The target was the archaeal 50S ribosomal protein L14e.

Target sequence: MIDAGRVCTKKTGRDTGERCVIINVLDDTFVEIVTKGRKQARKVNISHLVPLDQTVDPKSEEQIKAALSTA

Starting minibinder: NLRIFEGDLEILIEAVGGDASQEDVLDYVDDAIDTLRDMRLAGAGSSLRRLERIRRAAESPAALERLRRDAAGFERRVRRILREVRALAAAQ

The two are predicted to dock like this:
């Protein structure tokens, strides 16, 4: 399920396997995510994410930080 | 899938034309390369090489800045790649 607050892993790219959190759903192709190693949220194609069975409050920096710190 | 590739190229164009970080630009190029390879299109070697050249340019901050100085030209270059891939997909 692709929704705001969804914890995912990156399926492709240099950071394959790293966790991210969806903070905003833009449309049926793109979302915005945050990751541990980058300060700013970035746009990403949904097709490159694997959703996990975990959600957090997308407005809670504390919950996001905790979700991104889990390995 | 061609639709996924189209999305990958659109976000790459937007990233170079905007203010996305070098790191993000490299990720978007890598995503596009991976998607194109996964499509397994006969004849896609030229399009792959063009994307790889873009990736190499983006690895250098100076070269990435050169791409950004002519963002419209970059967009035309990437859209040419998309047209080529669309044609290959239609032929198969």
């Amino acid at each position: 399920m692709i929704d705001a607050g969804r914890v995912c892993t990156k399926k492709t790219g240099r950071d394959t396997g790293e966790r991210c959190v969806i903070i905003n759903v833009l449309d049926d192709t793109f979302v915005e995510i945050v990751t541990k190693g980058r300060k700013q949220a970035r746009k990403v194609n949904i097709s490159h994410l694997v959703p996990l069975d975990q959600t957090v409050d997308p407005k809670s920096e504390e919950q996001i930080k905790a979700a991104l710190s889990t390995a | 899938n061609l639709r996924i590739f189209e999305g990958d190229l659109e976000i790459l164009i937007e990233a170079v034309g905007g203010d996305a970080s070098q790191e993000d630009v490299l990720d978007y190029v890598d995503d596009a390369i991976d998607t194109l390879r996964d499509m397994r299109l006969a004849g896609a070697g030229s399009s792959l090489r063009r994307l790889e050249r873009i990736r190499r340019a983006a690895e250098s901050p100076a070269a990435l800045e050169r791409l950004r100085r002519d963002a419209a030209g970059f967009e035309r270059r990437v859209r040419r790649i998309l047209r080529e891939v669309r044609a290959l997909a239609a032929a198969q």

All structures and binding outcomes described here were computed, not measured.

## Mutant 1: I11Y, Y28E

Binder Ile11 lay against target Phe30, Lys43 and Val44, while binder Tyr28 rested on Lys43 and hydrogen-bonded to its backbone. With I11Y and Y28E, predicted binding was far weaker, and the starting design remained the incumbent. No reliable bound structure emerged. Tyrosine may have been too bulky at position 11, but either mutation could have been responsible.

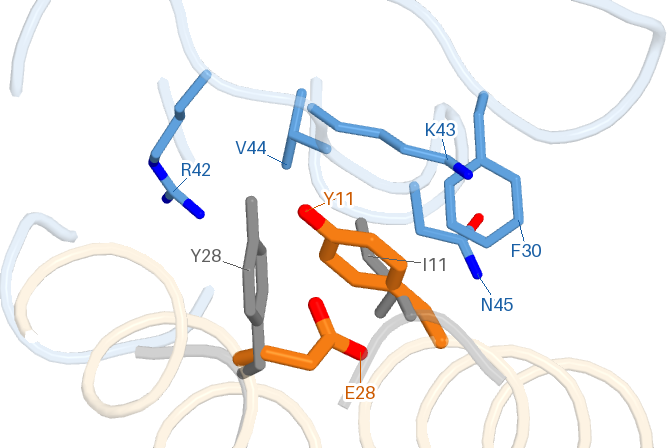
I11Y and Y28E near target Phe30 and Arg42 to Asn45, with old side chains gray, new ones orange and target residues blue. Here and below, any dashes link polar atoms that lie close in one sampled model; the text follows the consensus of the predictions, so the two can differ.

## Mutant 2: R77E

R77E reversed a charge in binder helix 5, where Arg77 had no lasting contact with the target. Predicted binding was essentially unchanged, and the mutation was not kept. Glu77 also stayed clear of the target, which probably explained the indifference.

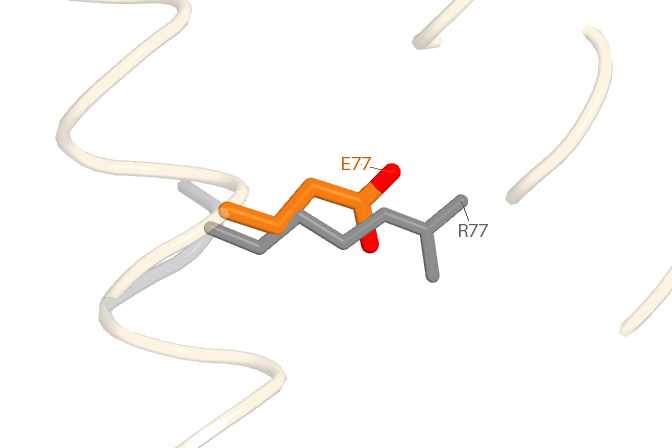
R77E, with no target residue near enough to draw.

## Mutant 3: Y28F, T35I

In binder helix 2, Y28F removed the hydroxyl of the tyrosine bonded to the target's Lys43 backbone, and T35I replaced a threonine that grazed target His48. The calculation disfavored the pair. Phe28 still leaned on Lys43 without the hydrogen bond, and Ile35 settled against His48. Binder Asp31 gained a salt bridge to target Lys10, while binder Asp24 lost one to target Arg42. The added nonpolar contact may not have repaid the polar losses.

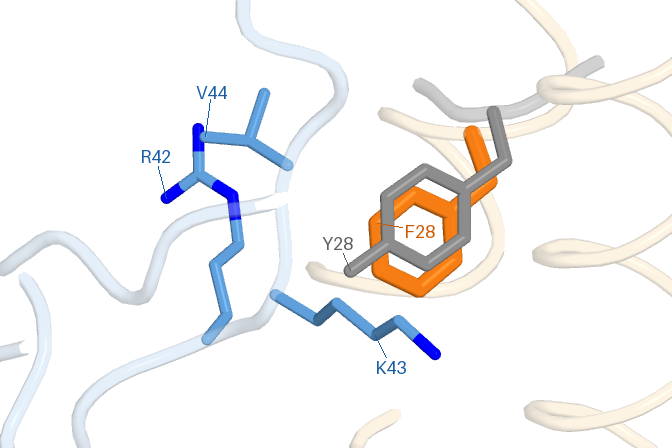
Y28F beside target Arg42, Lys43 and Val44.

## Mutant 4: I4V, Y28N, S60D

I4V trimmed a binder residue that touched target Ser47 and bonded through its backbone to target Asn45. Y28N removed the ring lying on target Lys43, and S60D altered a loop residue with no stable target contact. This mutant was superior by the score and became the incumbent.

Val4 preserved the old contacts and Asp60 made none, but Asn28 now hydrogen-bonded to target Arg42, which lost its salt bridge to binder Asp24. A short amide plausibly suited that arginine, although no mutation was isolated.

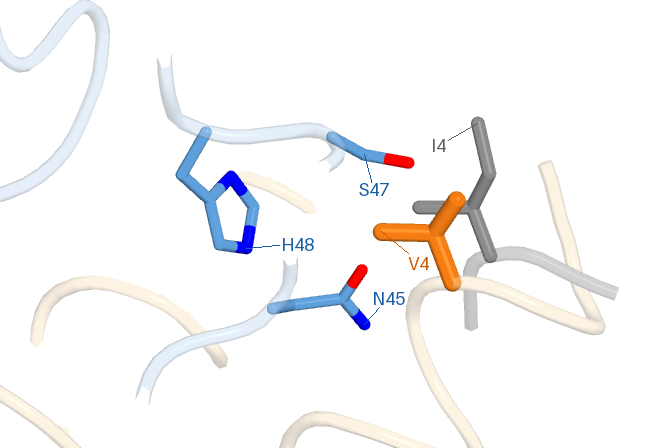
I4V beside target Asn45, Ser47 and His48.

## Mutant 5: I11L

I11L moved the branch point of binder Ile11, which by now touched target Phe30, Lys43, Val44 and Asn45. The calculation had no real preference, so isoleucine stayed. Leu11 covered the same residues, while polar contacts shifted along binder helix 2. In this background, the patch seemed to accept either aliphatic shape.

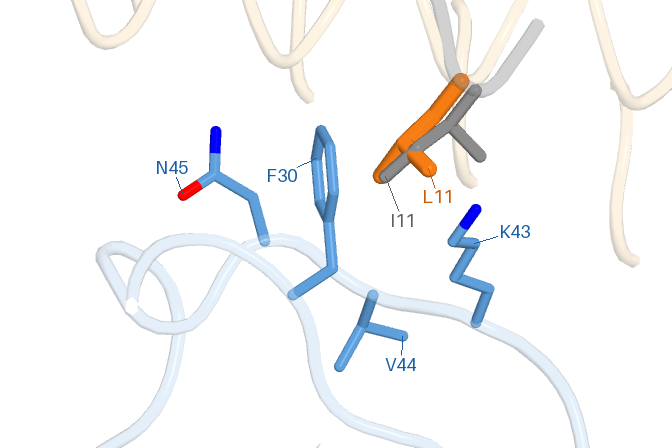
I11L against target Phe30, Lys43, Val44 and Asn45.

## Mutant 6: G7L, N28K, D31S

Binder Gly7 skimmed target Phe30 and Asn45, and binder Asn28 bonded to target Arg42. Binder Asp31 engaged target Lys10, Thr12 and His48, close to target Asp15. Together, G7L, N28K and D31S were expected to reduce affinity.

Leu7 reached target Thr29 and Phe30. Lys28 bonded to the target's Lys43 backbone but put a positive charge beside Arg42, and Ser31 gave up the Lys10 salt bridge. Making the binder more positive opposite these basic residues was a likely cost.

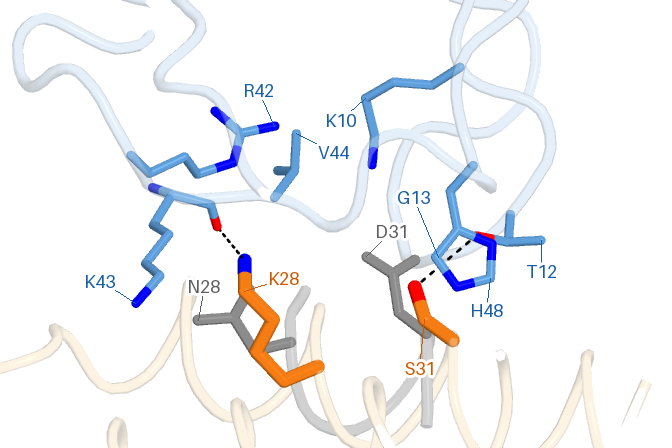
D31S and N28K among target residues including Lys10, Thr12, Arg42, Lys43 and His48.

## Mutant 7: V4M, I11E

V4M lengthened the binder side chain next to target Asn45 and Ser47, and I11E put an acid in place of the isoleucine on the target's Phe30 patch. The result was strongly disfavored by the calculation. The binder could not be placed with confidence. Stripping water from a carboxylate against a nonpolar surface is costly, so Glu11 was the likelier cause.

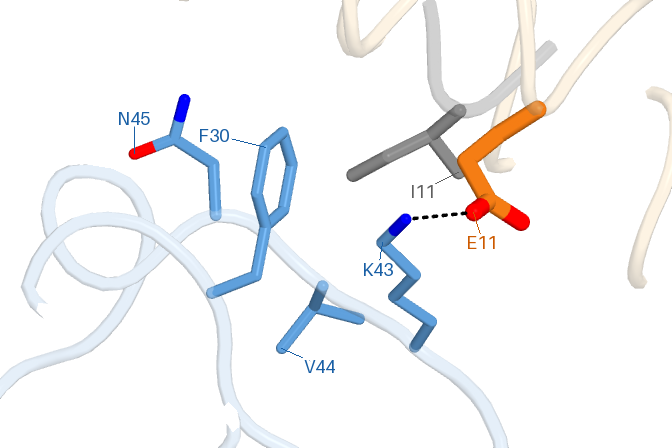
I11E facing target Phe30, Lys43, Val44 and Asn45.

## Mutant 8: D8P, D30E

Binder Asp8 hydrogen-bonded to target Asn45 and His48, and binder Asp30 lay against target Gly13 and Arg14. After D8P and D30E, predicted binding was much weaker. The modelled complex was too uncertain to interpret. Proline could have distorted helix 1 as well as removing the hydrogen bonds, though a contribution from Glu30 was not excluded.

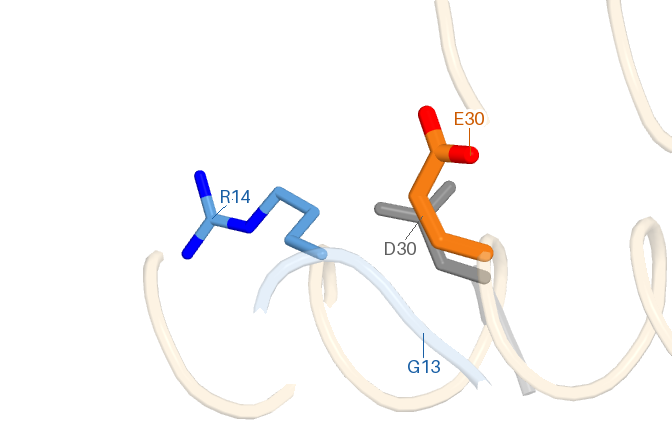
D30E next to target Gly13 and Arg14.

## Mutant 9: E23Y

E23Y replaced a glutamate in binder helix 2 that formed a salt bridge with target Arg38. The mutant was inferior by the score. Tyr23 only brushed Arg38, and binder Asp27 lost its bridges to target Arg14 and Arg38 while gaining one to target Lys10. The neutral ring apparently unsettled the surrounding network of charges.

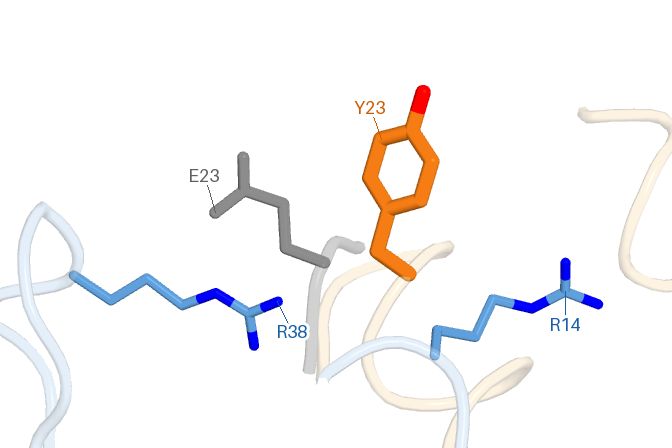
E23Y near target Arg14 and Arg38.

## Mutant 10: D24N

D24N neutralized binder Asp24, which was salt-bridged to target Arg38 and rested against target Arg42. Predicted binding was stronger, and the mutation was carried forward.

Asn24 retained the Arg42 contact and hydrogen-bonded to target Gln40 and to the backbone of Gln40 and Ala41. The backbones of binder Asp19 and Ser21 also bonded to Gln40, although binder Glu23 lost its Arg38 bridge. Unlike a carboxylate, an amide can donate hydrogen bonds as well as accept them, which probably suited this target loop.

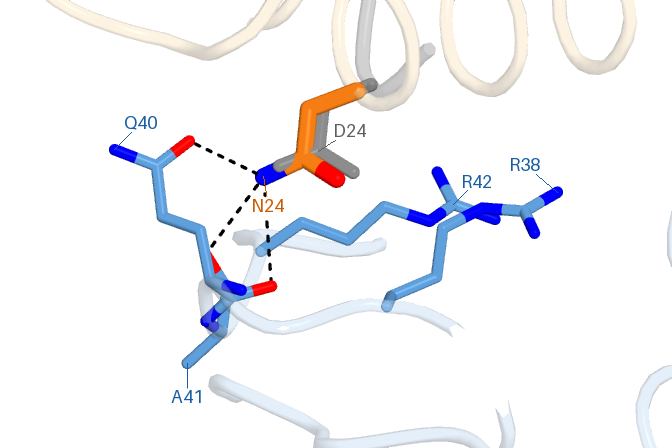
D24N with target Arg38, Gln40, Ala41 and Arg42.

## Mutant 11: G7Y, E14S, N28Q

G7Y added a ring where the binder just reached target Phe30 and Asn45, E14S removed the acid paired with target Lys43, and N28Q extended the amide bonded to target Arg42. The combination was expected to reduce affinity sharply.

Tyr7 met target Thr29 and Phe30, and Gln28 kept its hydrogen bond, but Ser14 had no partner and binder Val4 left target Ser47. The missing salt bridge, or bulk at position 7 displacing helix 1, could have accounted for the drop.

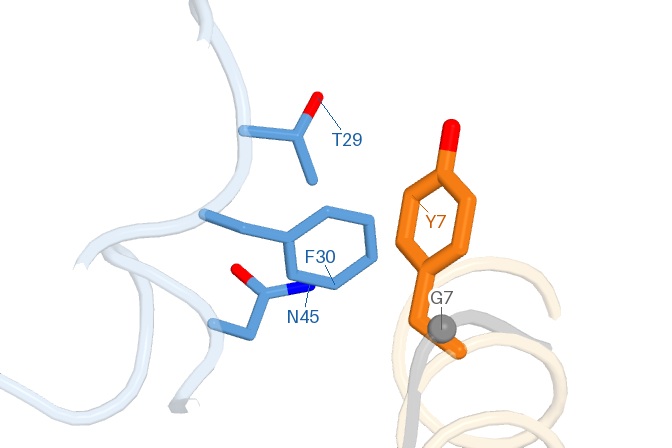
G7Y beside target Thr29, Phe30 and Asn45.

## Mutant 12: R3P, L26V

R3P changed a residue near the start of binder helix 1 that had no persistent target contact, and L26V shortened the leucine lying on target Arg14. The calculation favored this mutant, making it the incumbent.

Pro3 remained off the interface, Val26 still touched Arg14, and binder Arg55 came close to that same positive residue. These contacts did not explain the gain. Proline is generally tolerated in a helix's first turn, which may have distinguished position 3 from position 8.

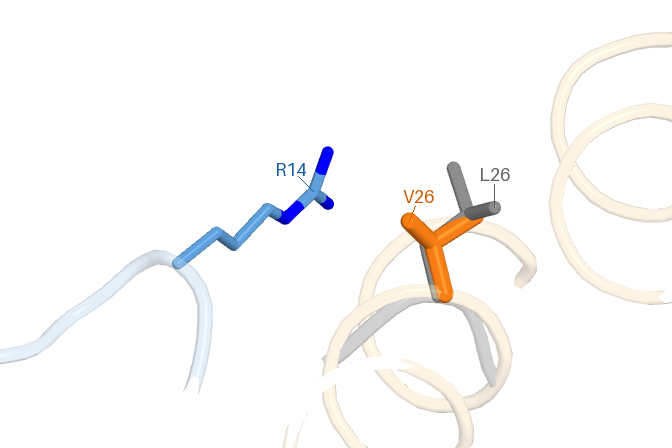
L26V against target Arg14.

## Mutant 13: D31Y, T35H

Binder Asp31 now formed salt bridges with target Lys10 and Arg42, bonded to target Thr12 and touched target His48, which binder Thr35 only grazed. The mutant carrying D31Y and T35H was far inferior by the score and yielded no trustworthy binding arrangement. Removing a well-connected acid and crowding in larger rings were both plausible causes.

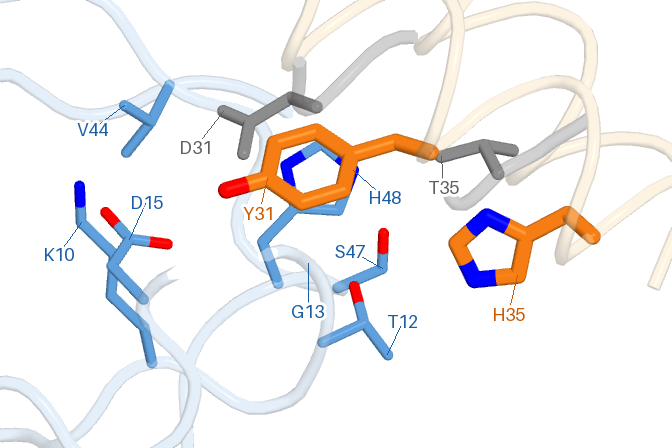
D31Y and T35H near target residues including Lys10, Thr12, Asp15 and His48.

## Mutant 14: E23K, D34E

E23K reversed the charge of a binder residue that lay on target Arg38 and bonded through its backbone to target Arg14. D34E lengthened the acid bonded to the target's Gly13 backbone. Predicted binding weakened.

Lys23 kept only the Arg38 contact, Glu34 traded its hydrogen bond for contact with target Thr12, and binder Val26 and Asp27 lost their hold on Arg14. Repulsion between lysine and the nearby arginines may have contributed.

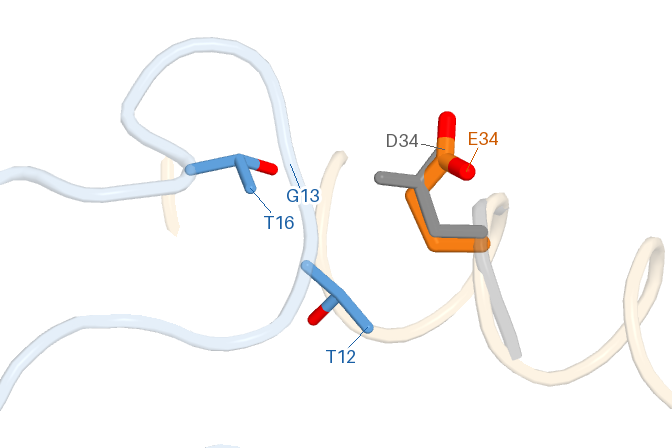
D34E beside target Thr12, Gly13 and Thr16.

## Mutant 15: I11E, N24E

Binder Ile11 covered target Phe30, Lys43 and Val44, and binder Asn24 engaged target Gln40, Ala41 and Arg42. Changing both to glutamate was heavily disfavored by the calculation, and no dependable complex was obtained. The result echoed mutant 7, consistent with charge being unwelcome at position 11, though losing the Asn24 amide probably mattered too.

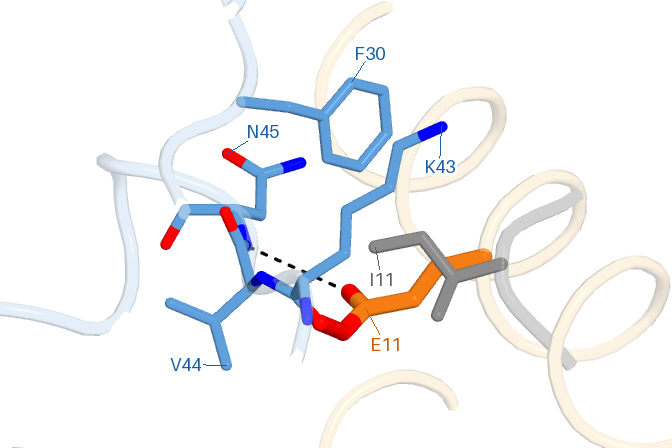
I11E near target Phe30, Lys43, Val44 and Asn45.

## Mutant 16: V26D

V26D placed an acid where binder Val26 leaned on target Arg14. It was expected to reduce affinity. Binder Asp26 and Asp30 both formed salt bridges to Arg14, but that arginine lost its hydrogen bond to binder Glu23 and its close packing with binder Asp27. Additional ion pairs seemed a poor exchange for nonpolar contact along the arginine side chain.

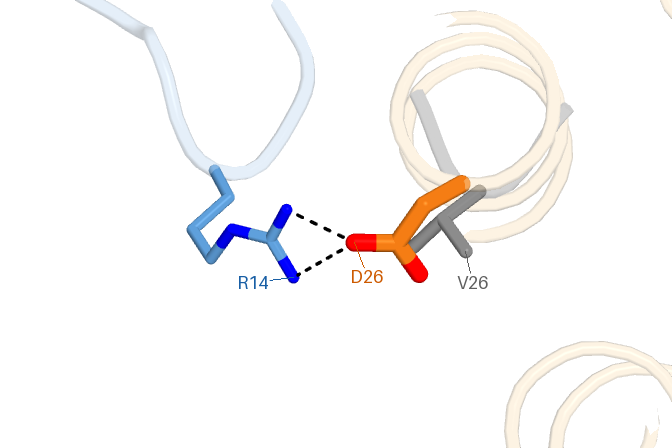
V26D next to target Arg14.

## Mutant 17: D8E, I11L

D8E extended the binder acid bonded to target His48, and I11L reshaped the side chain on target Phe30, Lys43 and Val44. Predicted binding fell steeply. Both new residues kept their partners, and only the contact of binder Val4 with target Ser47 disappeared, leaving the size of the drop unexplained. Because I11L alone had been neutral, Glu8 was the main suspect, though the incumbent had since changed.

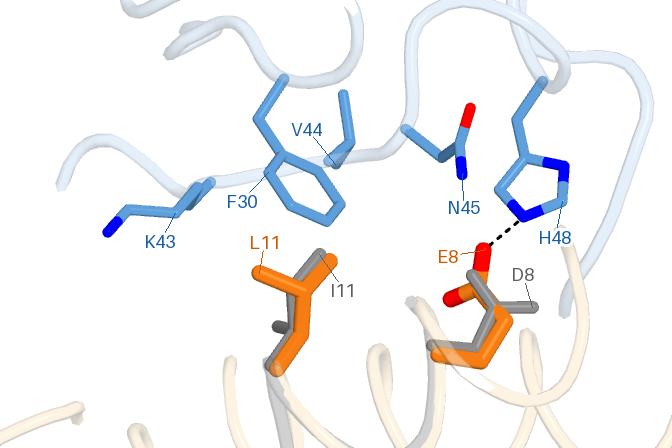
I11L and D8E with target Phe30, Lys43, Val44, Asn45 and His48.

## Mutant 18: A20I, D34E

A20I enlarged a binder loop residue in glancing contact with target Gln40, and D34E again altered the aspartate bonded to the target's Gly13 backbone. By the score, the mutant was greatly inferior.

Ile20 still hardly reached Gln40, and Glu34 lay against target Thr12 and Gly13 without the hydrogen bond. Binder Glu23, Val26 and Asp27 all lost contacts with target Arg14. Similar losses in mutant 14 suggested that the longer acid disturbed the fit to this loop, although it was never tested alone.

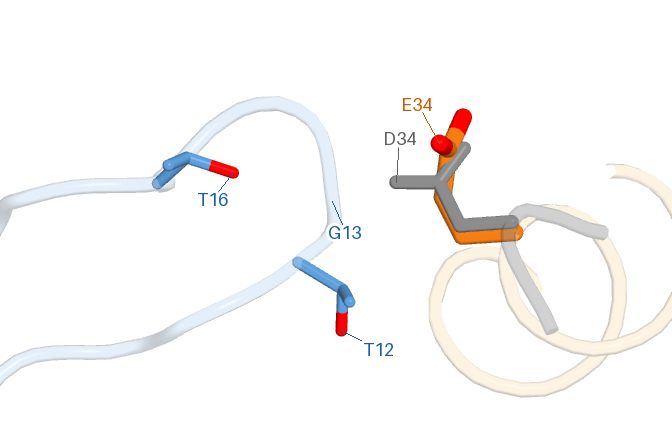
D34E near target Thr12, Gly13 and Thr16.

## Final design

Mutant 12 was the best overall. It carried R3P, I4V, D24N, L26V, Y28N and S60D, and its predicted binding was far stronger than that of the starting design, with a confidently modelled interface.

Final sequence: NLPVFEGDLEILIEAVGGDASQENVVDNVDDAIDTLRDMRLAGAGSSLRRLERIRRAAEDPAALERLRRDAAGFERRVRRILREVRALAAAQ

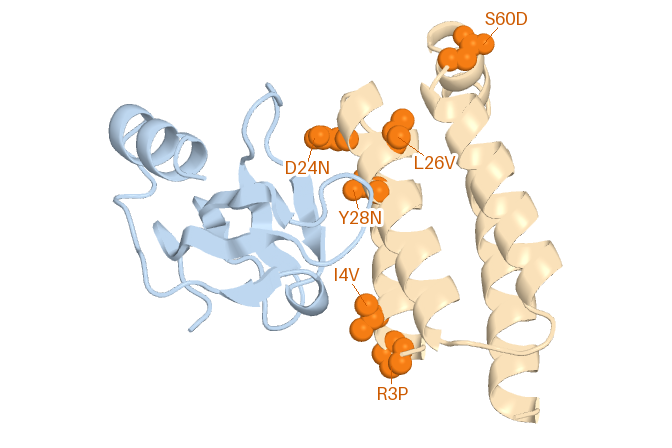
The final complex, with the target pale blue, the binder pale orange and side chains that differ from the start as orange spheres.

## What the predictions favored

On binder helix 1, the predictions favored a medium-sized aliphatic residue, Ile11, against target Phe30, Lys43 and Val44. Around it, binder Val4 met target Ser47, the short acid Asp8 bonded to target His48, and Glu14 paired with target Lys43.

On binder helix 2, they favored acids at particular sites, with Glu23, Asp27 and Asp31 facing the target's Lys10, Arg14, Arg38 and Arg42, and with Asp30 and Asp34 by the target's Gly13 loop. Between them, neutral side chains fared well: Asn24 for hydrogen bonds to target Gln40 and Ala41, Val26 against target Arg14, and Asn28 beside target Arg42. Only D24N was shown to help on its own.

Despite the target's basic surface, the calculation preferred neutral residues to aspartate at binder positions 24 and 26, and it disfavored tyrosine at 23. Combined mutations argued, less certainly, for avoiding charge or an aromatic ring at 11, bulk at 7, proline at 8, longer acids at 8 and 34, lysine at 23 or 28, and the loss of Glu14 or Asp31.